Designing a nanobody against a Streptomyces DUF6907 domain-containing protein

Target sequence: MTARTVSIETSDHGTVEVPEPAWCTGAAHPDGVERDAIAHTGPTINVMADTERGPRRLLELLLWADAFPTPANRHGDAVYVAVQLLDGDYFGYDVTGLDGLAADLLEAAGRVRYMARRLAVENRGGDR

Starting nanobody, numbered sequentially rather than by an antibody scheme: QVQLVESGGGLVQPGRSLRLSCAASGYIPGMVFLAWYRQAPGKQRELVASIIIFKPPSYADSVKGRFTISRDNGKNTVYLQMNSLKPEDTAVYYCNVNAPEYWGQGTQVTVSS

Predicted structure:
Amino acid sequence: MTARTVSIETSDHGTVEVPEPAWCTGAAHPDGVERDAIAHTGPTINVMADTERGPRRLLELLLWADAFPTPANRHGDAVYVAVQLLDGDYFGYDVTGLDGLAADLLEAAGRVRYMARRLAVENRGGDR
Amino acid sequence: QVQLVESGGGLVQPGRSLRLSCAASGYIPGMVFLAWYRQAPGKQRELVASIIIFKPPSYADSVKGRFTISRDNGKNTVYLQMNSLKPEDTAVYYCNVNAPEYWGQGTQVTVSS
């Protein structure tokens, strides 16, 4: 696996050379940040739902890695997935966490389908 | 084509406060880096405040304790609260998302008696 190097001007450690994974977009390592804040982020995967006001994001997923991990900033493995649920904060997920999220989303889909059936029943009753 | 639009700049006396806002005109995927930069005449643009997800907000030494960056997740809006303004804070302030990708056109802040 070959990764390129980028030079980043930090606010607290001068210019540092950072290995950059092929998947990194560069969005999380601009010049002027603290060294320990430098991170790599991948392209987004977005799950969208149609609404009366246009598409709305249900969740967003992207690969994430701290370039200089510290115990306070670690979220498990060196590379993990950042997930934003609705317009909330991002949370870090490892493989087990993503499998659990997938299971939760499958259950949620079942609950939405139940409500659709319930609505159909209610509207038959109101057809009178 | 998404645009960032800054507002809230103006002329104020030293010691006063201003609040800058930056709103995106549309959807920006992966808003993982949010920042305010400033550029005074004859000087290079400098990073003033930033938010990177999973990290605490970061500030230039010259503004620590006086400026606060924040975001409103539901409104795609980034704010810079500027308290105890000084003449050296005079600059054009620029909003940035996911550098180098999205930049605003800037709003002027002038701190003068």

All structures and binding effects described here are predicted by computation, not measured in a laboratory.

Step 1. Is the variant with P to K at position 100, in CDR3, an improvement over the starting design?

Result: Yes, a predicted improvement. The binder's P100 has no lasting contact, while lysine just reaches the target's acidic D31. The binder's A99 gains a backbone hydrogen bond with target A27 and contact with target P30, and its Y37 bonds to the backbone of target D31, though its K55 loses touch with target A37. Removing the rigid proline probably lets CDR3 settle against this target loop, perhaps helped by the positive charge. This design becomes the baseline.

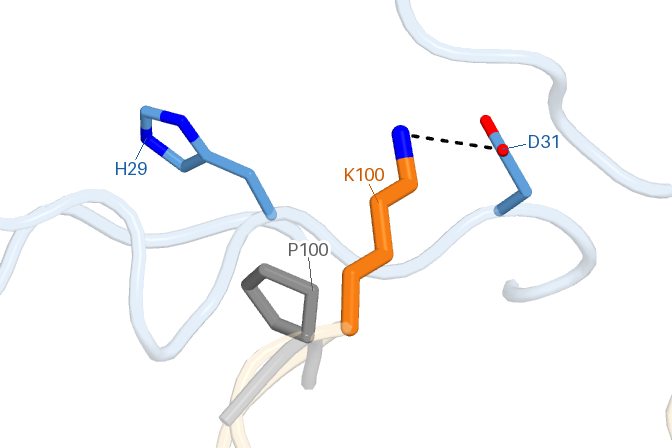
P to K at position 100 near target H29 and D31, with the old side chain gray, the new one orange and target residues blue. Dashes in these pictures mark polar contacts in a single prediction; some don't hold up in repeat predictions, and the text doesn't count them.

Step 2. How would you describe the impact on binding of F to M at position 33, in CDR1, together with K to R at position 55, in CDR2?

Result: Positive, most likely, by the prediction. Methionine keeps phenylalanine's contact with target P30 but not with V33. Arginine keeps the salt bridge to target D66, trades a hydrogen bond to the D36 backbone for bonds to the A37 and I38 backbones, and lies against A37 and N73. Elsewhere, the binder's I52 reaches target P30 and its S58 bonds to target E34. Arginine's broad tip suits backbone oxygens, but neither edit can be credited alone. Both join the baseline.

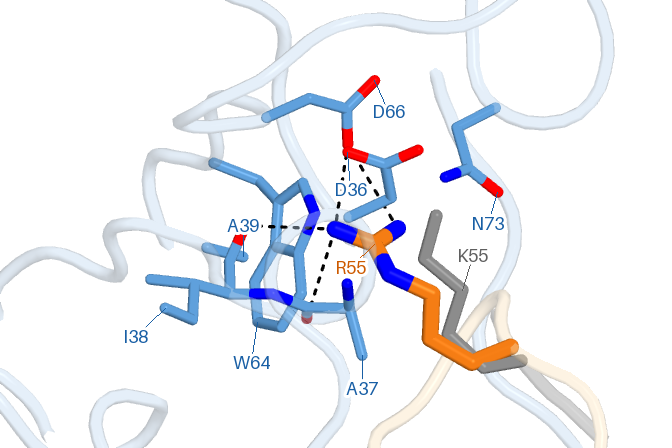
K to R at position 55, with target D36, A37, I38, D66 and N73.

Step 3. Could you tell me whether P to T at position 29, in CDR1, improves affinity?

Result: No, predicted affinity is steady. Proline only grazes target T44, N46 and E60. Threonine hydrogen-bonds to T44, but the binder's Y27 loses its bonds to target N46 and E60, which may cancel the gain. The baseline keeps proline.

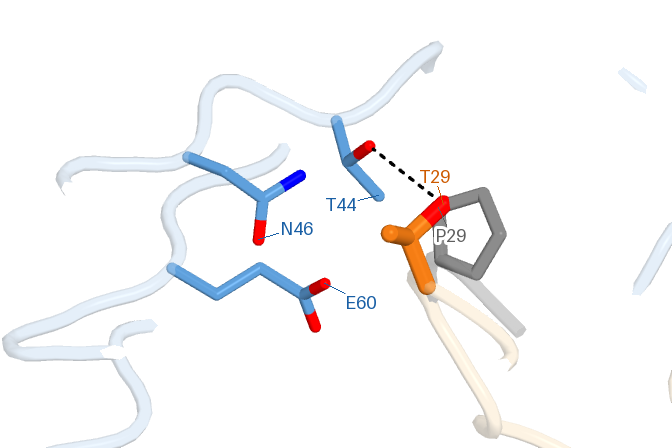
P to T at position 29, with target T44, N46 and E60.

Step 4. Is the variant with R to F at position 55 an improvement over the baseline?

Result: No, it is predicted to be on par. Phenylalanine rests against target A37 and D66, without arginine's salt bridge, backbone hydrogen bonds or contact with target N73. The contacts do not explain why this costs so little, but charge appears to be optional here. Arginine stays.

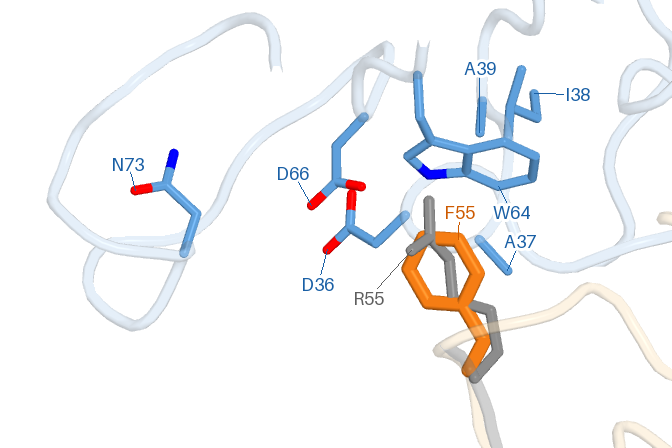
R to F at position 55, with target A37, I38, D66 and N73.

Step 5. What is the impact of P to T at position 29 combined with G to S at position 30, both in CDR1?

Result: Most likely negligible, as modelled. The binder's T29 replaces proline's faint contacts with a backbone hydrogen bond to target R57. Its S30 touches target T44 but lacks glycine's backbone bond to target E60, and its Y27 also lets go of E60. The loop seems to exchange one polar arrangement for an equivalent one. Neither edit is kept.

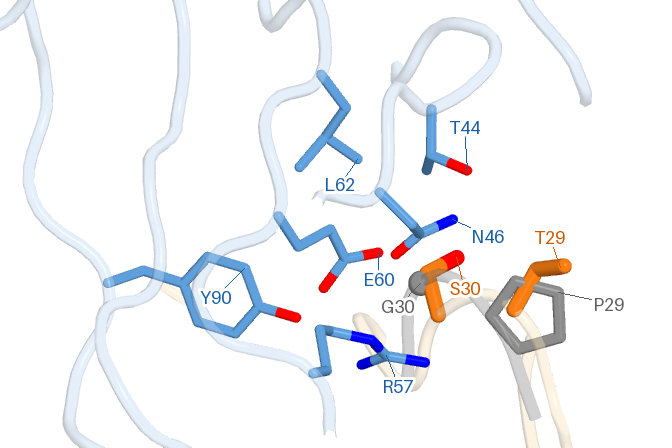
P to T at position 29 and G to S at position 30, with target T44, N46, R57 and E60.

Step 6. Does F to V at position 54, in CDR2, improve affinity?

Result: No, computed affinity holds steady. Phenylalanine sits among target W64, Y80, A82, Y90 and F91, a largely aromatic patch of sheet, while the smaller valine reaches only W64. The binder's M33, I53 and R55 gain contact with target A28, L62 and W64 respectively. Its V32 and I52 lose W64, and its Y27 loses the bond to target E60. The new packing may make up for the missing ring. The baseline is unchanged.

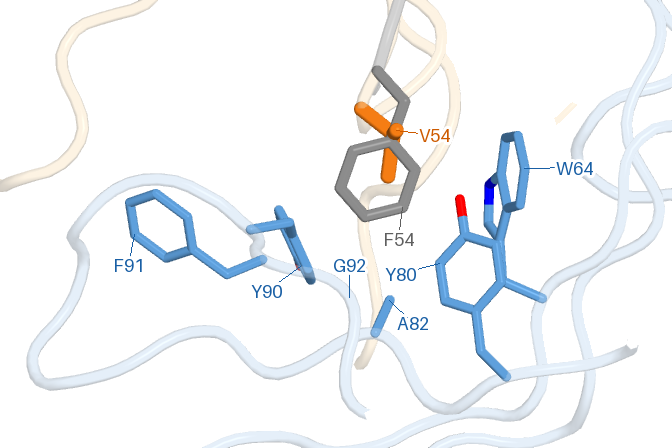
F to V at position 54, with target W64, Y80, A82, Y90 and F91.

Step 7. Is the variant with F to Y at position 54 an improvement over the baseline?

Result: No, the prediction puts it level. Tyrosine keeps target W64, Y90 and F91, gives up Y80 and A82, and meets G92, hydrogen-bonding to its backbone. The binder's M33 and I52 reach target A28 and its I53 reaches L62, while its Y27 loses bonds to target N46 and E60 and its packing against R57. With valine also tolerated, this site seems to accept quite different sizes. Phenylalanine remains.

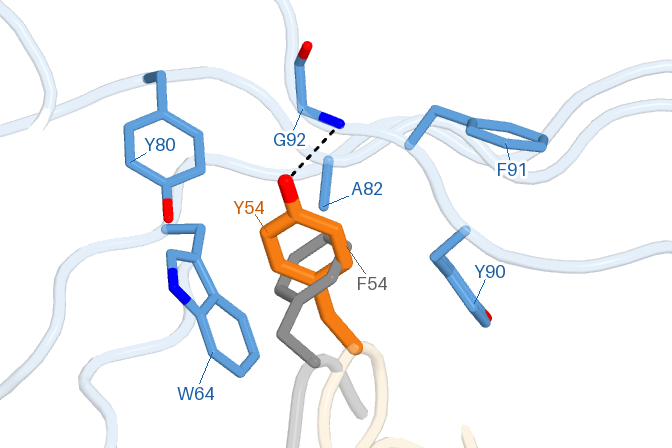
F to Y at position 54, with target W64, Y90, F91 and G92.

Step 8. How would you describe the impact of I to T at position 52, in CDR2?

Result: Negative, most likely, according to the prediction. Isoleucine nestles between target P30, A37 and W64, and threonine retains only W64. Being shorter and more polar, it probably fills this hydrophobic space poorly. The baseline keeps isoleucine.

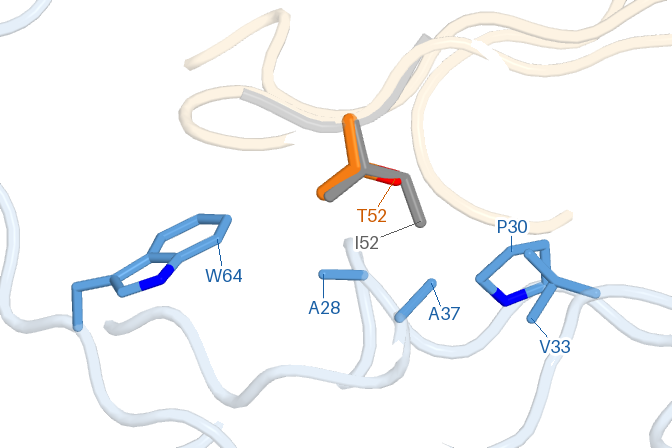
I to T at position 52, with target P30, A37 and W64.

Step 9. Could you tell me whether I to V at position 28, with G to S at position 30, improves affinity?

Result: No, predicted affinity is much the same. In CDR1, the binder's I28 only brushes target R57, whereas V28 bonds to it through the backbone. Serine, like glycine, hydrogen-bonds to target E60, and it adds contact with T44. However, the binder's Y27 loses its hold on target R57 and E60, so gains and losses seem to balance. Neither edit is carried forward.

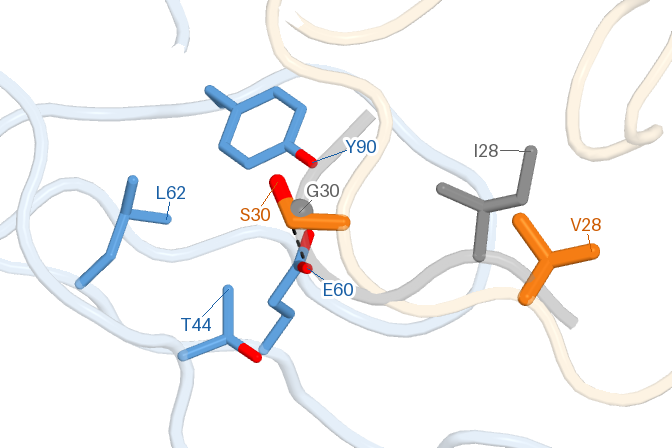
I to V at position 28 and G to S at position 30, with target T44 and E60.

Step 10. Is the variant with S to Y at position 58, in CDR2, an improvement over the baseline?

Result: No, it is modelled as on par. Serine hydrogen-bonds to target E34, while tyrosine lies against E34 and S11 without that bond. The added surface contact apparently just offsets the lost polar one. Serine stays.

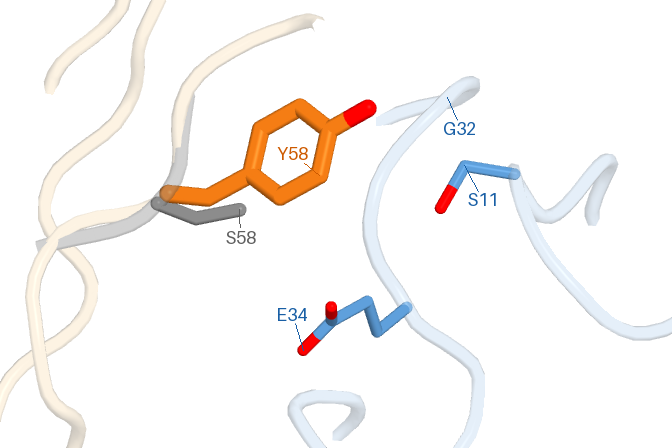
S to Y at position 58, with target S11 and E34.

Step 11. What impact does Y to L at position 27, in CDR1, have on binding?

Result: Negligible, most likely, in the prediction. Tyrosine hydrogen-bonds to target N46, R57 and E60 and leans on R57. Leucine has no hydroxyl and only skims target M48 and R57. The tyrosine's bonds evidently add little, perhaps because water could serve these polar groups equally well. The baseline is unchanged.

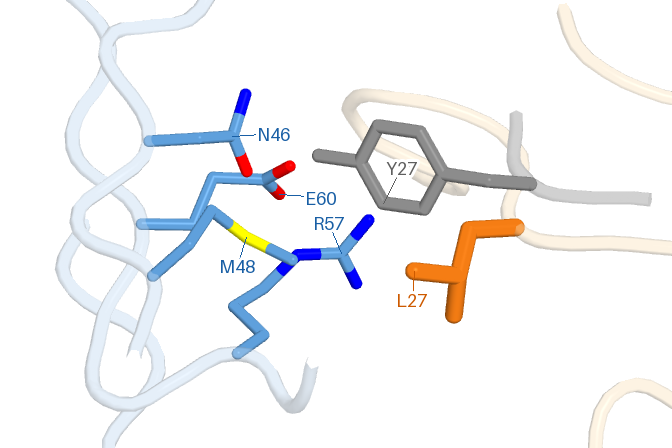
Y to L at position 27, with target N46, M48, R57 and E60.

Step 12. Does S to Q at position 58 improve affinity?

Result: Yes, predicted affinity improves. Where serine offers only a hydrogen bond to target E34, the longer glutamine bonds to that residue's backbone and also lies against it. The binder's I52 gains contact with target V33, while its Y27 loses the bond to E60. Serine and tyrosine each supply just bonding or packing, so combining them may be what helps. Q58 enters the baseline.

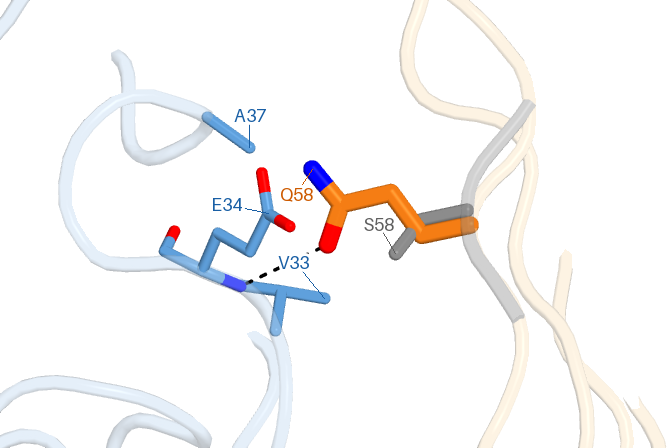
S to Q at position 58, with target V33, E34 and A37.

Step 13. Is the variant with P to T at position 29 an improvement over this new baseline?

Result: No, it is again predicted to be on par. In place of proline's light contacts with target T44, N46 and E60, threonine both bonds to T44 and presses against it. Nothing is lost elsewhere this time, which suggests that the bond itself is worth little. Proline stays.

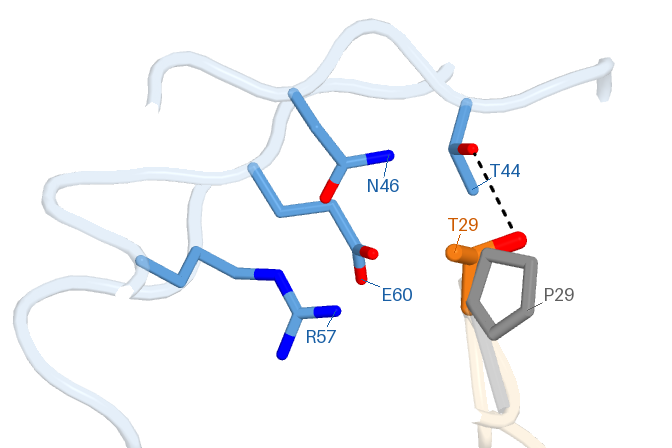
P to T at position 29, with target T44, N46 and E60.

Step 14. How would you describe the impact of M to F at position 33, in CDR1, together with N to M at position 98, in CDR3?

Result: Most likely negative, as computed. The binder's residue 33 touches target P30 before and after, and its residue 98 likewise keeps target A27. The contacts therefore do not explain the drop, and neither edit can be blamed alone. Both are discarded.

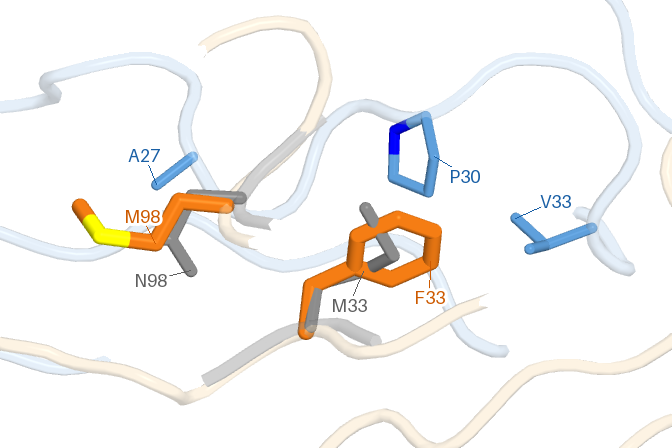
M to F at position 33 and N to M at position 98, with target A27 and P30.

Step 15. Could you tell me whether I to P at position 52 improves affinity?

Result: No, predicted affinity drops sharply. Isoleucine touches target P30, V33, A37 and W64, while proline holds none of them. The binder's R55 also loses its contact with target A37 and its bonds to the A37 and I38 backbones. New contacts from the binder's V32, M33 and F54, to target T41, A28 and G92 respectively, do not compensate. Proline probably both leaves the hydrophobic space empty and distorts CDR2. Isoleucine is retained.

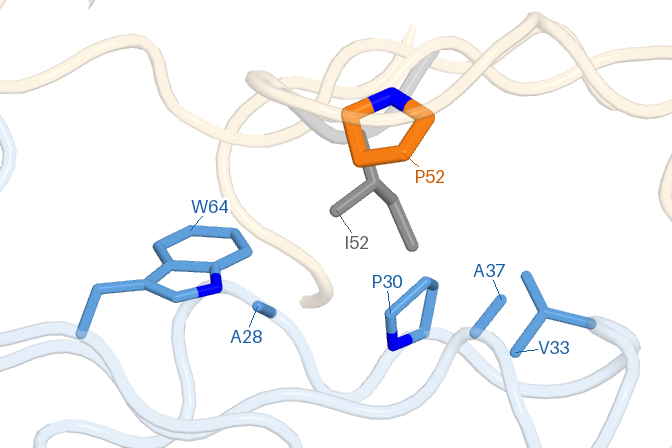
I to P at position 52, with target P30, V33, A37 and W64.

The best design is the baseline from step 12, carrying M33, R55, Q58 and K100. It is predicted to bind far better than the start, with moderate confidence in the modelled interface.

Final sequence: QVQLVESGGGLVQPGRSLRLSCAASGYIPGMVMLAWYRQAPGKQRELVASIIIFRPPQYADSVKGRFTISRDNGKNTVYLQMNSLKPEDTAVYYCNVNAKEYWGQGTQVTVSS

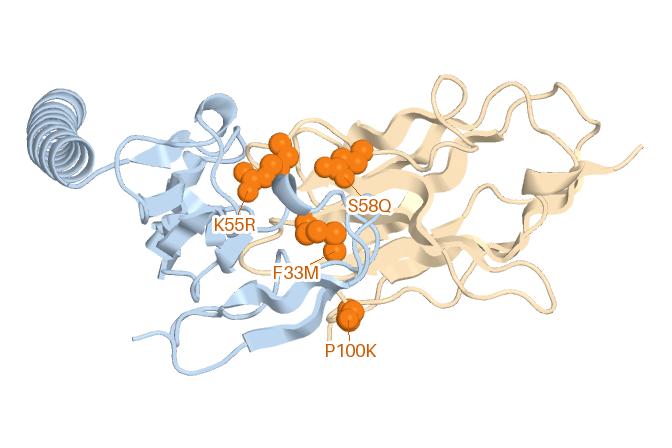
The final complex, with the target pale blue, the binder pale orange and side chains that differ from the start as orange spheres.

The predictions favor a binder that grips the target's loop from A27 to E34 and the neighboring surface around A37 and W64. The clearest need is a hydrophobic side chain such as isoleucine at binder position 52, between target P30, V33, A37 and W64. At position 100 they favor lysine over proline: in the final model it forms a salt bridge with target D31, while the binder's A99 pairs with the backbone of target A27. At position 58 they favor glutamine, which both bonds to and packs against target E34. The binder's M33 and R55 are favored as a pair, although phenylalanine does about as well at 55.

Binder position 54 covers the target's aromatic patch, but accepts valine or tyrosine as readily as phenylalanine. Positions 27 to 30 are also tolerant, and rearranging their hydrogen bonds brings no predicted gain. The changes to avoid are threonine and especially proline at position 52, and phenylalanine at 33 combined with methionine at 98.